# Designing a nanobody against the truncated hemoglobin YjbI

A tyrosine on one helix of YjbI, a truncated hemoglobin from Breoghania, offers a broad ring for a binder to lean on. Charged side chains, a neighbouring helix and a short loop make up much of the surrounding site. All structures and binding changes here are computed predictions, not measurements.

Target sequence: MTTLYLRLGGRENIERFTYVIFDLMRHDDILAEELDRIDHPWVIDRLNSLLVFIFGGSPFYEGASIRSDFRALLASDHHYNRFACHFQTALQANAIDATLRREAQAVIELVRDYVLERQLA

Starting nanobody: QWQLVESGGGLVQAGGSLRLSCTASGFTSSIIYMGWYRQTAGNEREWVAFIFSDGVTLYADSVKGRFTISRDNAKNTVYLQMNSLKPEDTAVYYCATFTRDRSRYNTYWGQGTPVTVSS

The two are predicted to dock like this:
Amino acid sequence: MTTLYLRLGGRENIERFTYVIFDLMRHDDILAEELDRIDHPWVIDRLNSLLVFIFGGSPFYEGASIRSDFRALLASDHHYNRFACHFQTALQANAIDATLRREAQAVIELVRDYVLERQLA
Amino acid sequence: QWQLVESGGGLVQAGGSLRLSCTASGFTSSIIYMGWYRQTAGNEREWVAFIFSDGVTLYADSVKGRFTISRDNAKNTVYLQMNSLKPEDTAVYYCATFTRDRSRYNTYWGQGTPVTVSS
Repeated sequence: MTTLYLRLGGRENIERFTYVIFDLMRHDDILAEELDRIDHPWVIDRLNSLLVFIFGGSPFYEGASIRSDFRALLASDHHYNRFACHFQTALQANAIDATLRREAQAVIELVRDYVLERQLA
Repeated sequence: QWQLVESGGGLVQAGGSLRLSCTASGFTSSIIYMGWYRQTAGNEREWVAFIFSDGVTLYADSVKGRFTISRDNAKNTVYLQMNSLKPEDTAVYYCATFTRDRSRYNTYWGQGTPVTVSS
């Protein structure tokens, strides 16, 4: 069974996605304010760990918790919408075919409530 | 001190071609990728095309198949070959580098190169 992680190009390509997503978020009026207060290498590492985990590259999220690590950056649906938009842009830029892009984007939306911690039980 | 030197802009008719170049010098930070954004009046800068240090290329959907980015590693220069130009490609094109400096990641910008595509 091939995971989305492997179909997206594995470790090296997920790292590239992480850099592009971060760069896009840093120039986003809403997300940039939050990023100015966060250690950049740390948040890039957190984003990479999140993507690796949700796409099936690891059985664990490497970190304290997803909510704890992302509460400052992805604090609301508004913040999450901006993140999801930039994720889509990064996939389009990386020559990922349309079907695979839709599958990956669907995973980003499926984990929204978990990342925002709105579904505790 | 760092420098980004851009060239190649100008006025061209629709269907024509232009080649932009950008040379990076004086960077002490690691360059992750470099390439171009573009900006039209009253809008945010738009991501266009970038190339990673290992040669992997990225393109915005609006330019795929028409624009080609390439790198001359010996000169630390990237080129953007713009073919089949459309009036919608009219913008100021900014060379940019995405870099890592110890605890921060930064984007550095060139002065911008105007490109006008007339119909």

Numbering runs sequentially along each chain, with no antibody scheme. The tyrosine is target Y19, covered at the start by binder I32, F98 and Y105. Each mutant is made from the best nanobody so far, called the parent, and compared with it.

## CDR3 and the target's loop

Problem: What does S103R do in CDR3?

Solution: Predicted affinity increases greatly. The serine only grazes target D39, H40 and P41, whereas the arginine forms a salt bridge with D39 and rests against P41. Its length and positive charge probably let it engage an acid that serine can hardly reach. Binder Y33 also gains contact with target V20, and binder R104 a hydrogen bond to the backbone of target D36. This mutant becomes the parent.

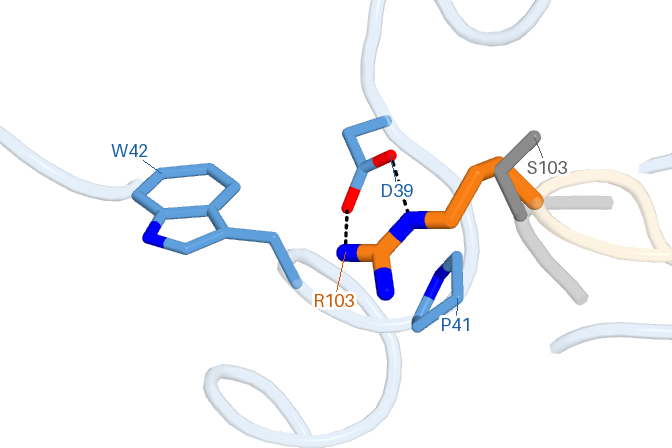
S103R, with the old side chain in gray, the new one in orange, and target D39, P41 and W42 in blue. Only one of the repeated predictions is pictured each time, with dashes for its possible hydrogen bonds; only those that persist from model to model count as bonds in the text.

## Along the helix bearing Y19

Problem: How does F52E, from a ring to an acid in CDR2, fare?

Solution: The mutant is a far poorer predicted binder. Binder F52 lies against target R16, and although glutamate could in principle pair with that arginine, no reliable binding arrangement emerges. The broad nonpolar face seems to count for more than a complementary charge. F52 stays.

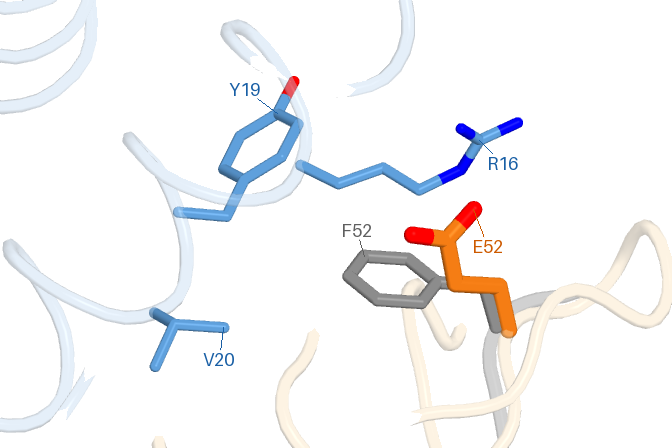
F52E overlaid on the parent's pose, with target R16, Y19 and V20.

Problem: What follows from S30R in CDR1?

Solution: Predicted affinity is about the same. The serine has no consistent partner, and the arginine merely brushes target Y19, which suggests a peripheral position. Binder D61 picks up contact with target Q92, to no evident benefit. The parent is unchanged.

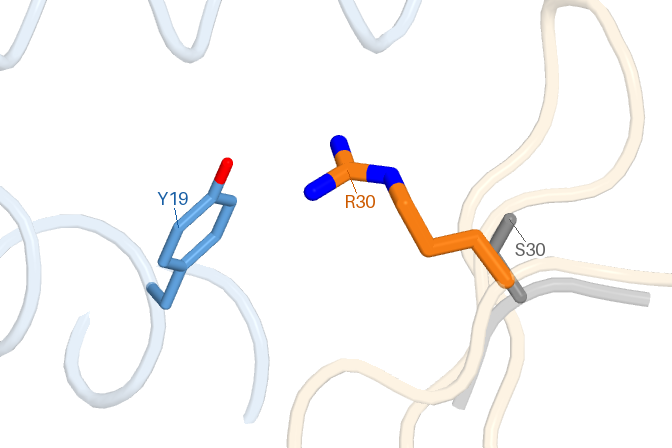
S30R beside target Y19.

Problem: What happens with I32M, F52D and T107Y, one mutation in each CDR?

Solution: The combination is predicted to be severely damaging. In the parent, binder I32 touches target Y19, binder F52 meets target R16, and binder T107 hydrogen-bonds to target D23 while touching H27. The mutant cannot be placed with confidence and is dropped. An acid at 52 recalls F52E, but any of the three mutations could contribute.

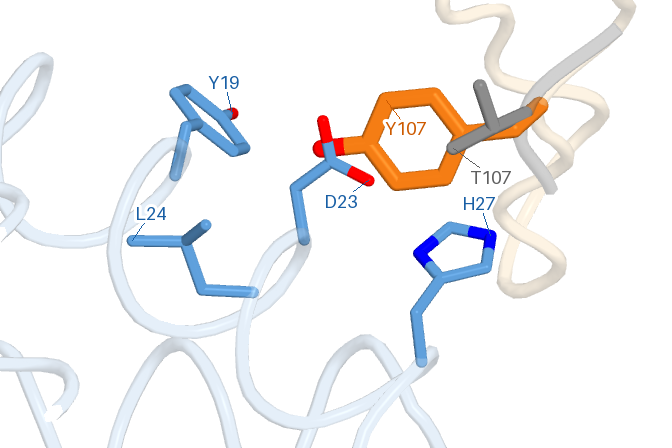
T107Y superimposed on the parent's pose, with target Y19, D23, L24 and H27.

## The flanks at target P41 and A93

Problem: R100E reverses a charge in CDR3. What is the effect?

Solution: The mutation is predicted to be tolerated, with little change either way. The arginine leans on target P41, while the glutamate makes no lasting contact, so that packing appears dispensable. The parent stays as it is.

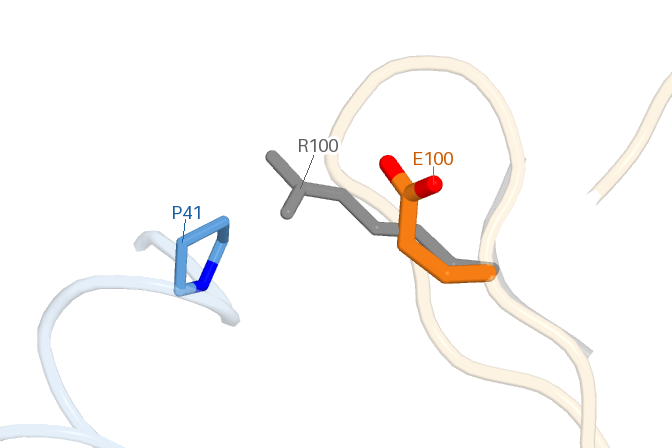
R100E near target P41.

Problem: How does R100E fare together with L58F in CDR2 and R102S in CDR3?

Solution: This mutant is a better predicted binder. Binder L58 reaches only target A93 and N94; phenylalanine keeps both and adds target R16, F17 and V20, spanning two helices. Binder positions 100 and 102 let go of target P41. Elsewhere, the backbone of binder T57 gains a hydrogen bond to target N94, binder T107 gains one to target R26, and binder T107 and W109 leave target H27.

The ring's wider packing is a plausible cause, though this mutant does not isolate it. All three mutations pass into the new parent.

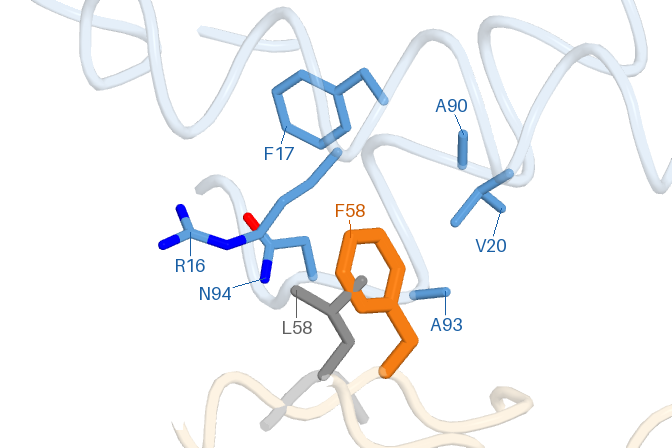
L58F among target R16, F17, V20, A90, A93 and N94.

Problem: What does Y59L change in CDR2?

Solution: Predicted affinity holds roughly steady. Both residues make the same backbone-to-backbone hydrogen bond with target A93, which probably explains why the side chain matters little. The mutation is not carried forward.

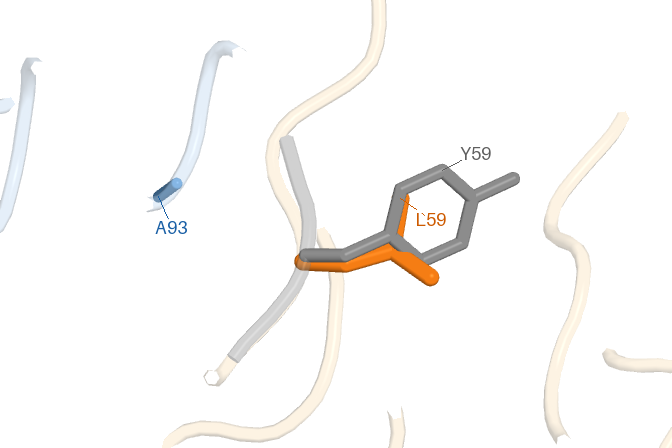
Y59L next to target A93.

## Around target D23 and R26

Problem: What comes of T107I in CDR3?

Solution: Predicted affinity decreases sharply. The parent's threonine hydrogen-bonds to target R26, while the mutant has no dependable modelled position. Isoleucine is similarly branched but larger and lacks a hydroxyl, so this charged patch may prefer a small polar partner. That would also fit the earlier mutant containing T107Y. T107 is kept.

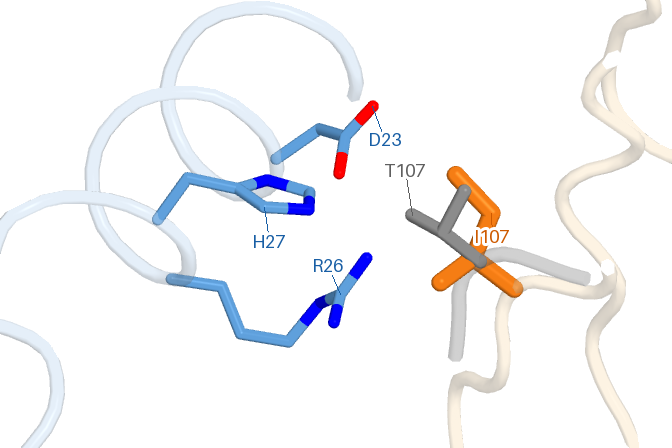
T107I laid onto the parent's pose, with target D23, R26 and H27.

Problem: How does the design respond to Y33N in CDR1?

Solution: Predicted affinity is much lower. Binder Y33 packs against target Y19 and D23 and hydrogen-bonds to the latter. Asparagine can also donate hydrogen bonds, but it holds neither residue, presumably because it is too short. Binder T57 loses its bond to target N94, and a new one from binder Y37 to target D23 does not compensate. Y33 stays.

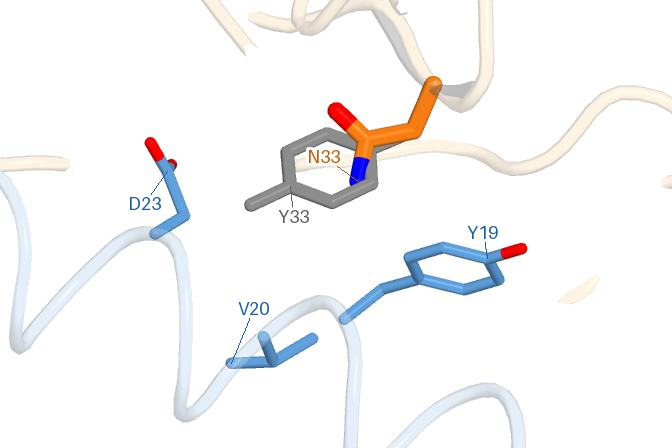
Y33N with target Y19, V20 and D23.

Problem: What is the result of F98G in CDR3?

Solution: It is predicted to be highly damaging. The ring sits against target Y19, F22 and D23, and glycine has no side chain to replace it. Binder R103 also loses target D39 and P41, and binder Y105 loses its backbone bond to target R26, suggesting that F98 helps hold CDR3 in shape. New contacts from binder Y37, F50 and E100 fall short, and the parent stands.

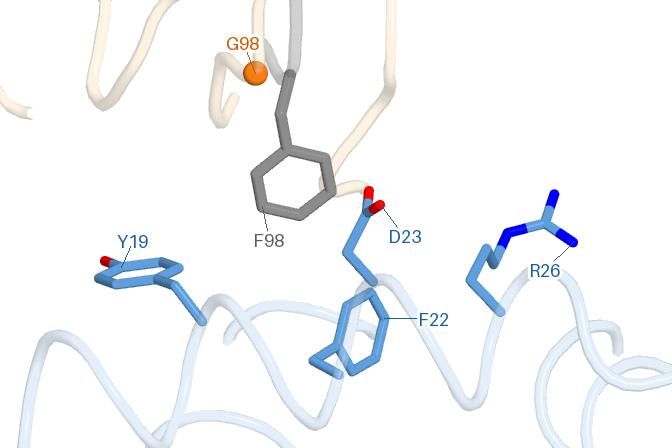
F98G with target Y19, F22, D23 and R26.

## CDR2 between the helices, CDR3 at the loop

Problem: What do T57N and F58Y in CDR2 do alongside R103T in CDR3?

Solution: They make a much poorer predicted binder. Position 57 keeps its backbone bond to target N94, and tyrosine at 58 keeps the ring's contacts except target R16. Threonine at 103 gives up the salt bridge to target D39 and only skims the loop, while binder Y105 loses its bond to target R26. Given S103R, the missing bridge is a likely contributor, but the effects are not separated. None is retained.

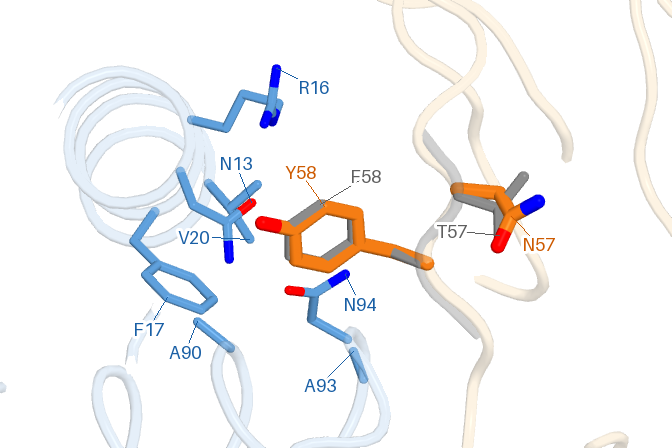
F58Y and T57N with target residues including R16, F17, V20, A93 and N94.

Problem: What does F58N do on its own?

Solution: Predicted affinity is lower. Asparagine still touches target A93 and N94 and hydrogen-bonds to N94, but no longer reaches target R16, F17 or V20. Among other shifts, binder T57 and T107 lose their hydrogen bonds while binder Y37 and N106 gain some. A ring spanning both helices appears to be worth more than a polar link to one, and F58 remains.

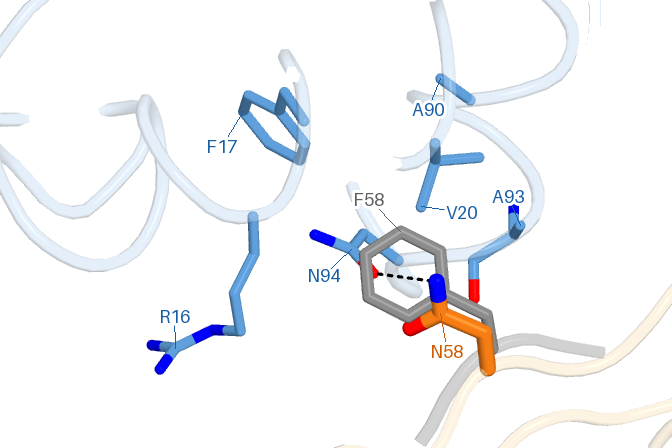
F58N among target R16, F17, V20, A90, A93 and N94.

Problem: How does a mutant with F58L, R103N and R104E compare?

Solution: Its predicted affinity is far lower. In the parent, binder F58 spans the helices, binder R103 pairs with target D39, and binder R104 pairs with target D36 and hydrogen-bonds to target H40. The mutant yields no trustworthy complex and is set aside. Glutamate at 104 might repel target D36, but its share of the loss is unknown.

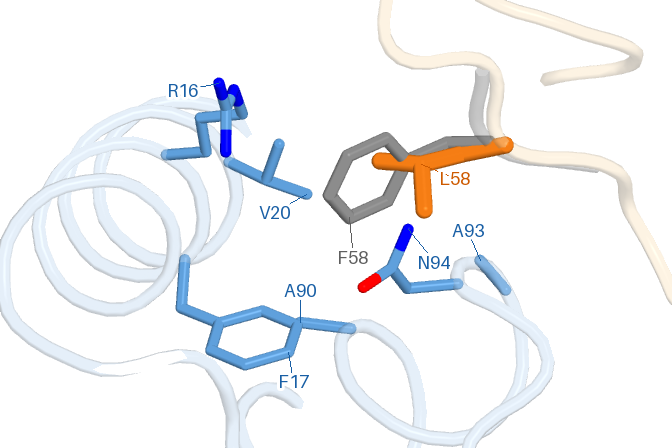
F58L overlaid on the parent's pose, with target R16, F17, V20, A90, A93 and N94.

Problem: What about V56I and F58M in CDR2 with Y105F in CDR3?

Solution: Predicted affinity decreases steeply. Besides the packing of binder F58, the parent has V56 against target R16 and Y105 against target Y19, F22, H40, P41 and I44. The mutant's placement is too uncertain to show what is lost. Binder Y105 makes its hydrogen bonds through the backbone, so the contacts do not single out the missing hydroxyl. The parent is retained.

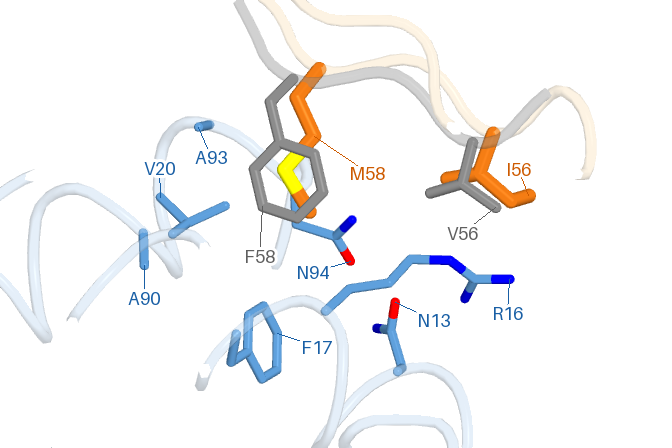
F58M and V56I with target residues including N13, R16, F17, V20 and N94.

## In and around the face that meets target R16 and Y19

Problem: What does S53E do in CDR2?

Solution: Predicted affinity is higher. Neither serine nor glutamate makes a stable contact with the target, so the contacts do not explain the gain. A longer-range attraction to target R16 is conceivable but unproven. This mutant becomes the parent.

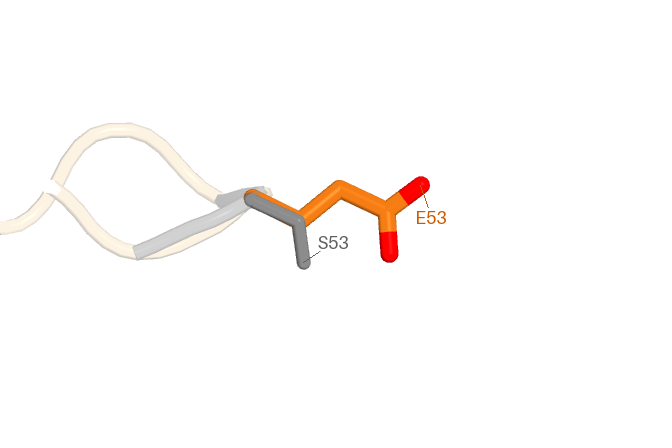
S53E, with no target residue close enough to be drawn.

Problem: How do I32R, F52Y and F98L fare together?

Solution: The result is a far poorer predicted binder. All three parent residues touch target Y19; binder F52 also covers target R16 and V20, and binder F98 covers target F22 and D23. No convincing docked arrangement is found for the mutant. Adding a charge and a hydroxyl while removing a ring may disrupt this shared nonpolar surface, though no single mutation can be blamed. None is adopted.

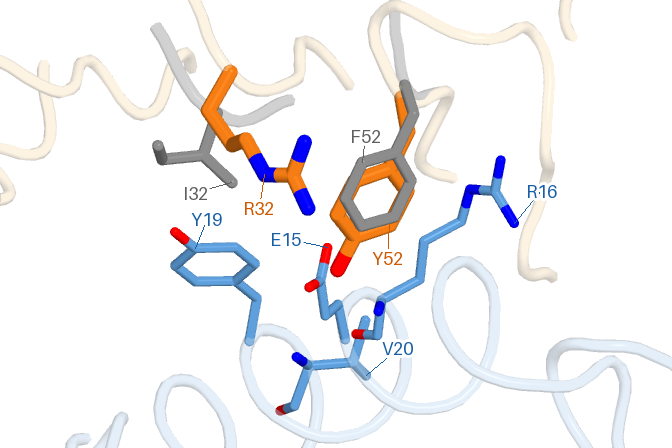
F52Y and I32R laid onto the parent's pose, with target E15, R16, Y19 and V20.

## The whole interface

The best design carries S53E, L58F, R100E, R102S and S103R, and its predicted affinity is far higher than that of the starting nanobody.

Final sequence: QWQLVESGGGLVQAGGSLRLSCTASGFTSSIIYMGWYRQTAGNEREWVAFIFEDGVTFYADSVKGRFTISRDNAKNTVYLQMNSLKPEDTAVYYCATFTEDSRRYNTYWGQGTPVTVSS

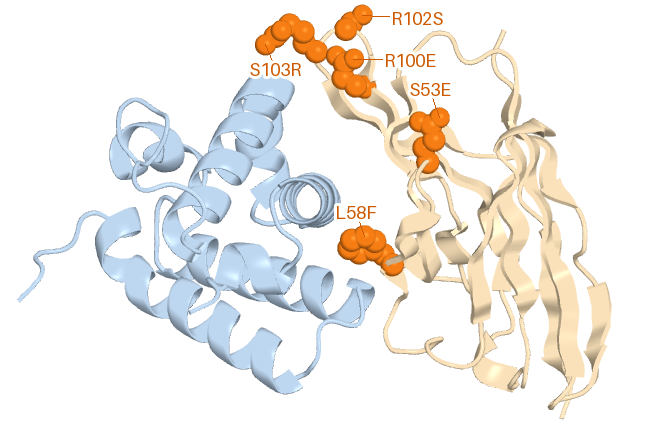
The final complex, with the target in pale blue, the binder in pale orange and the side chains that differ from the start as orange spheres.

The predictions favor an aromatic centre on the binder. Y33, F52, F98 and Y105 surround target Y19, with Y33 also hydrogen-bonding to target D23, while a phenylalanine at 58 links the two helices. On the other side, they favor arginines at binder 103 and 104 facing target D39 and D36, although only 103 is tested alone. A small hydroxyl-bearing side chain suits 107 near target R26, and glutamate is favored at 53 for reasons that remain unclear.

Binder positions 30, 59 and 100 accept the substitutions tried. The predictions argue against an acid at 52, small replacements for the rings at 33, 58 and 98, a bulkier nonpolar residue at 107, and removal of the positive charges that face target D36 and D39.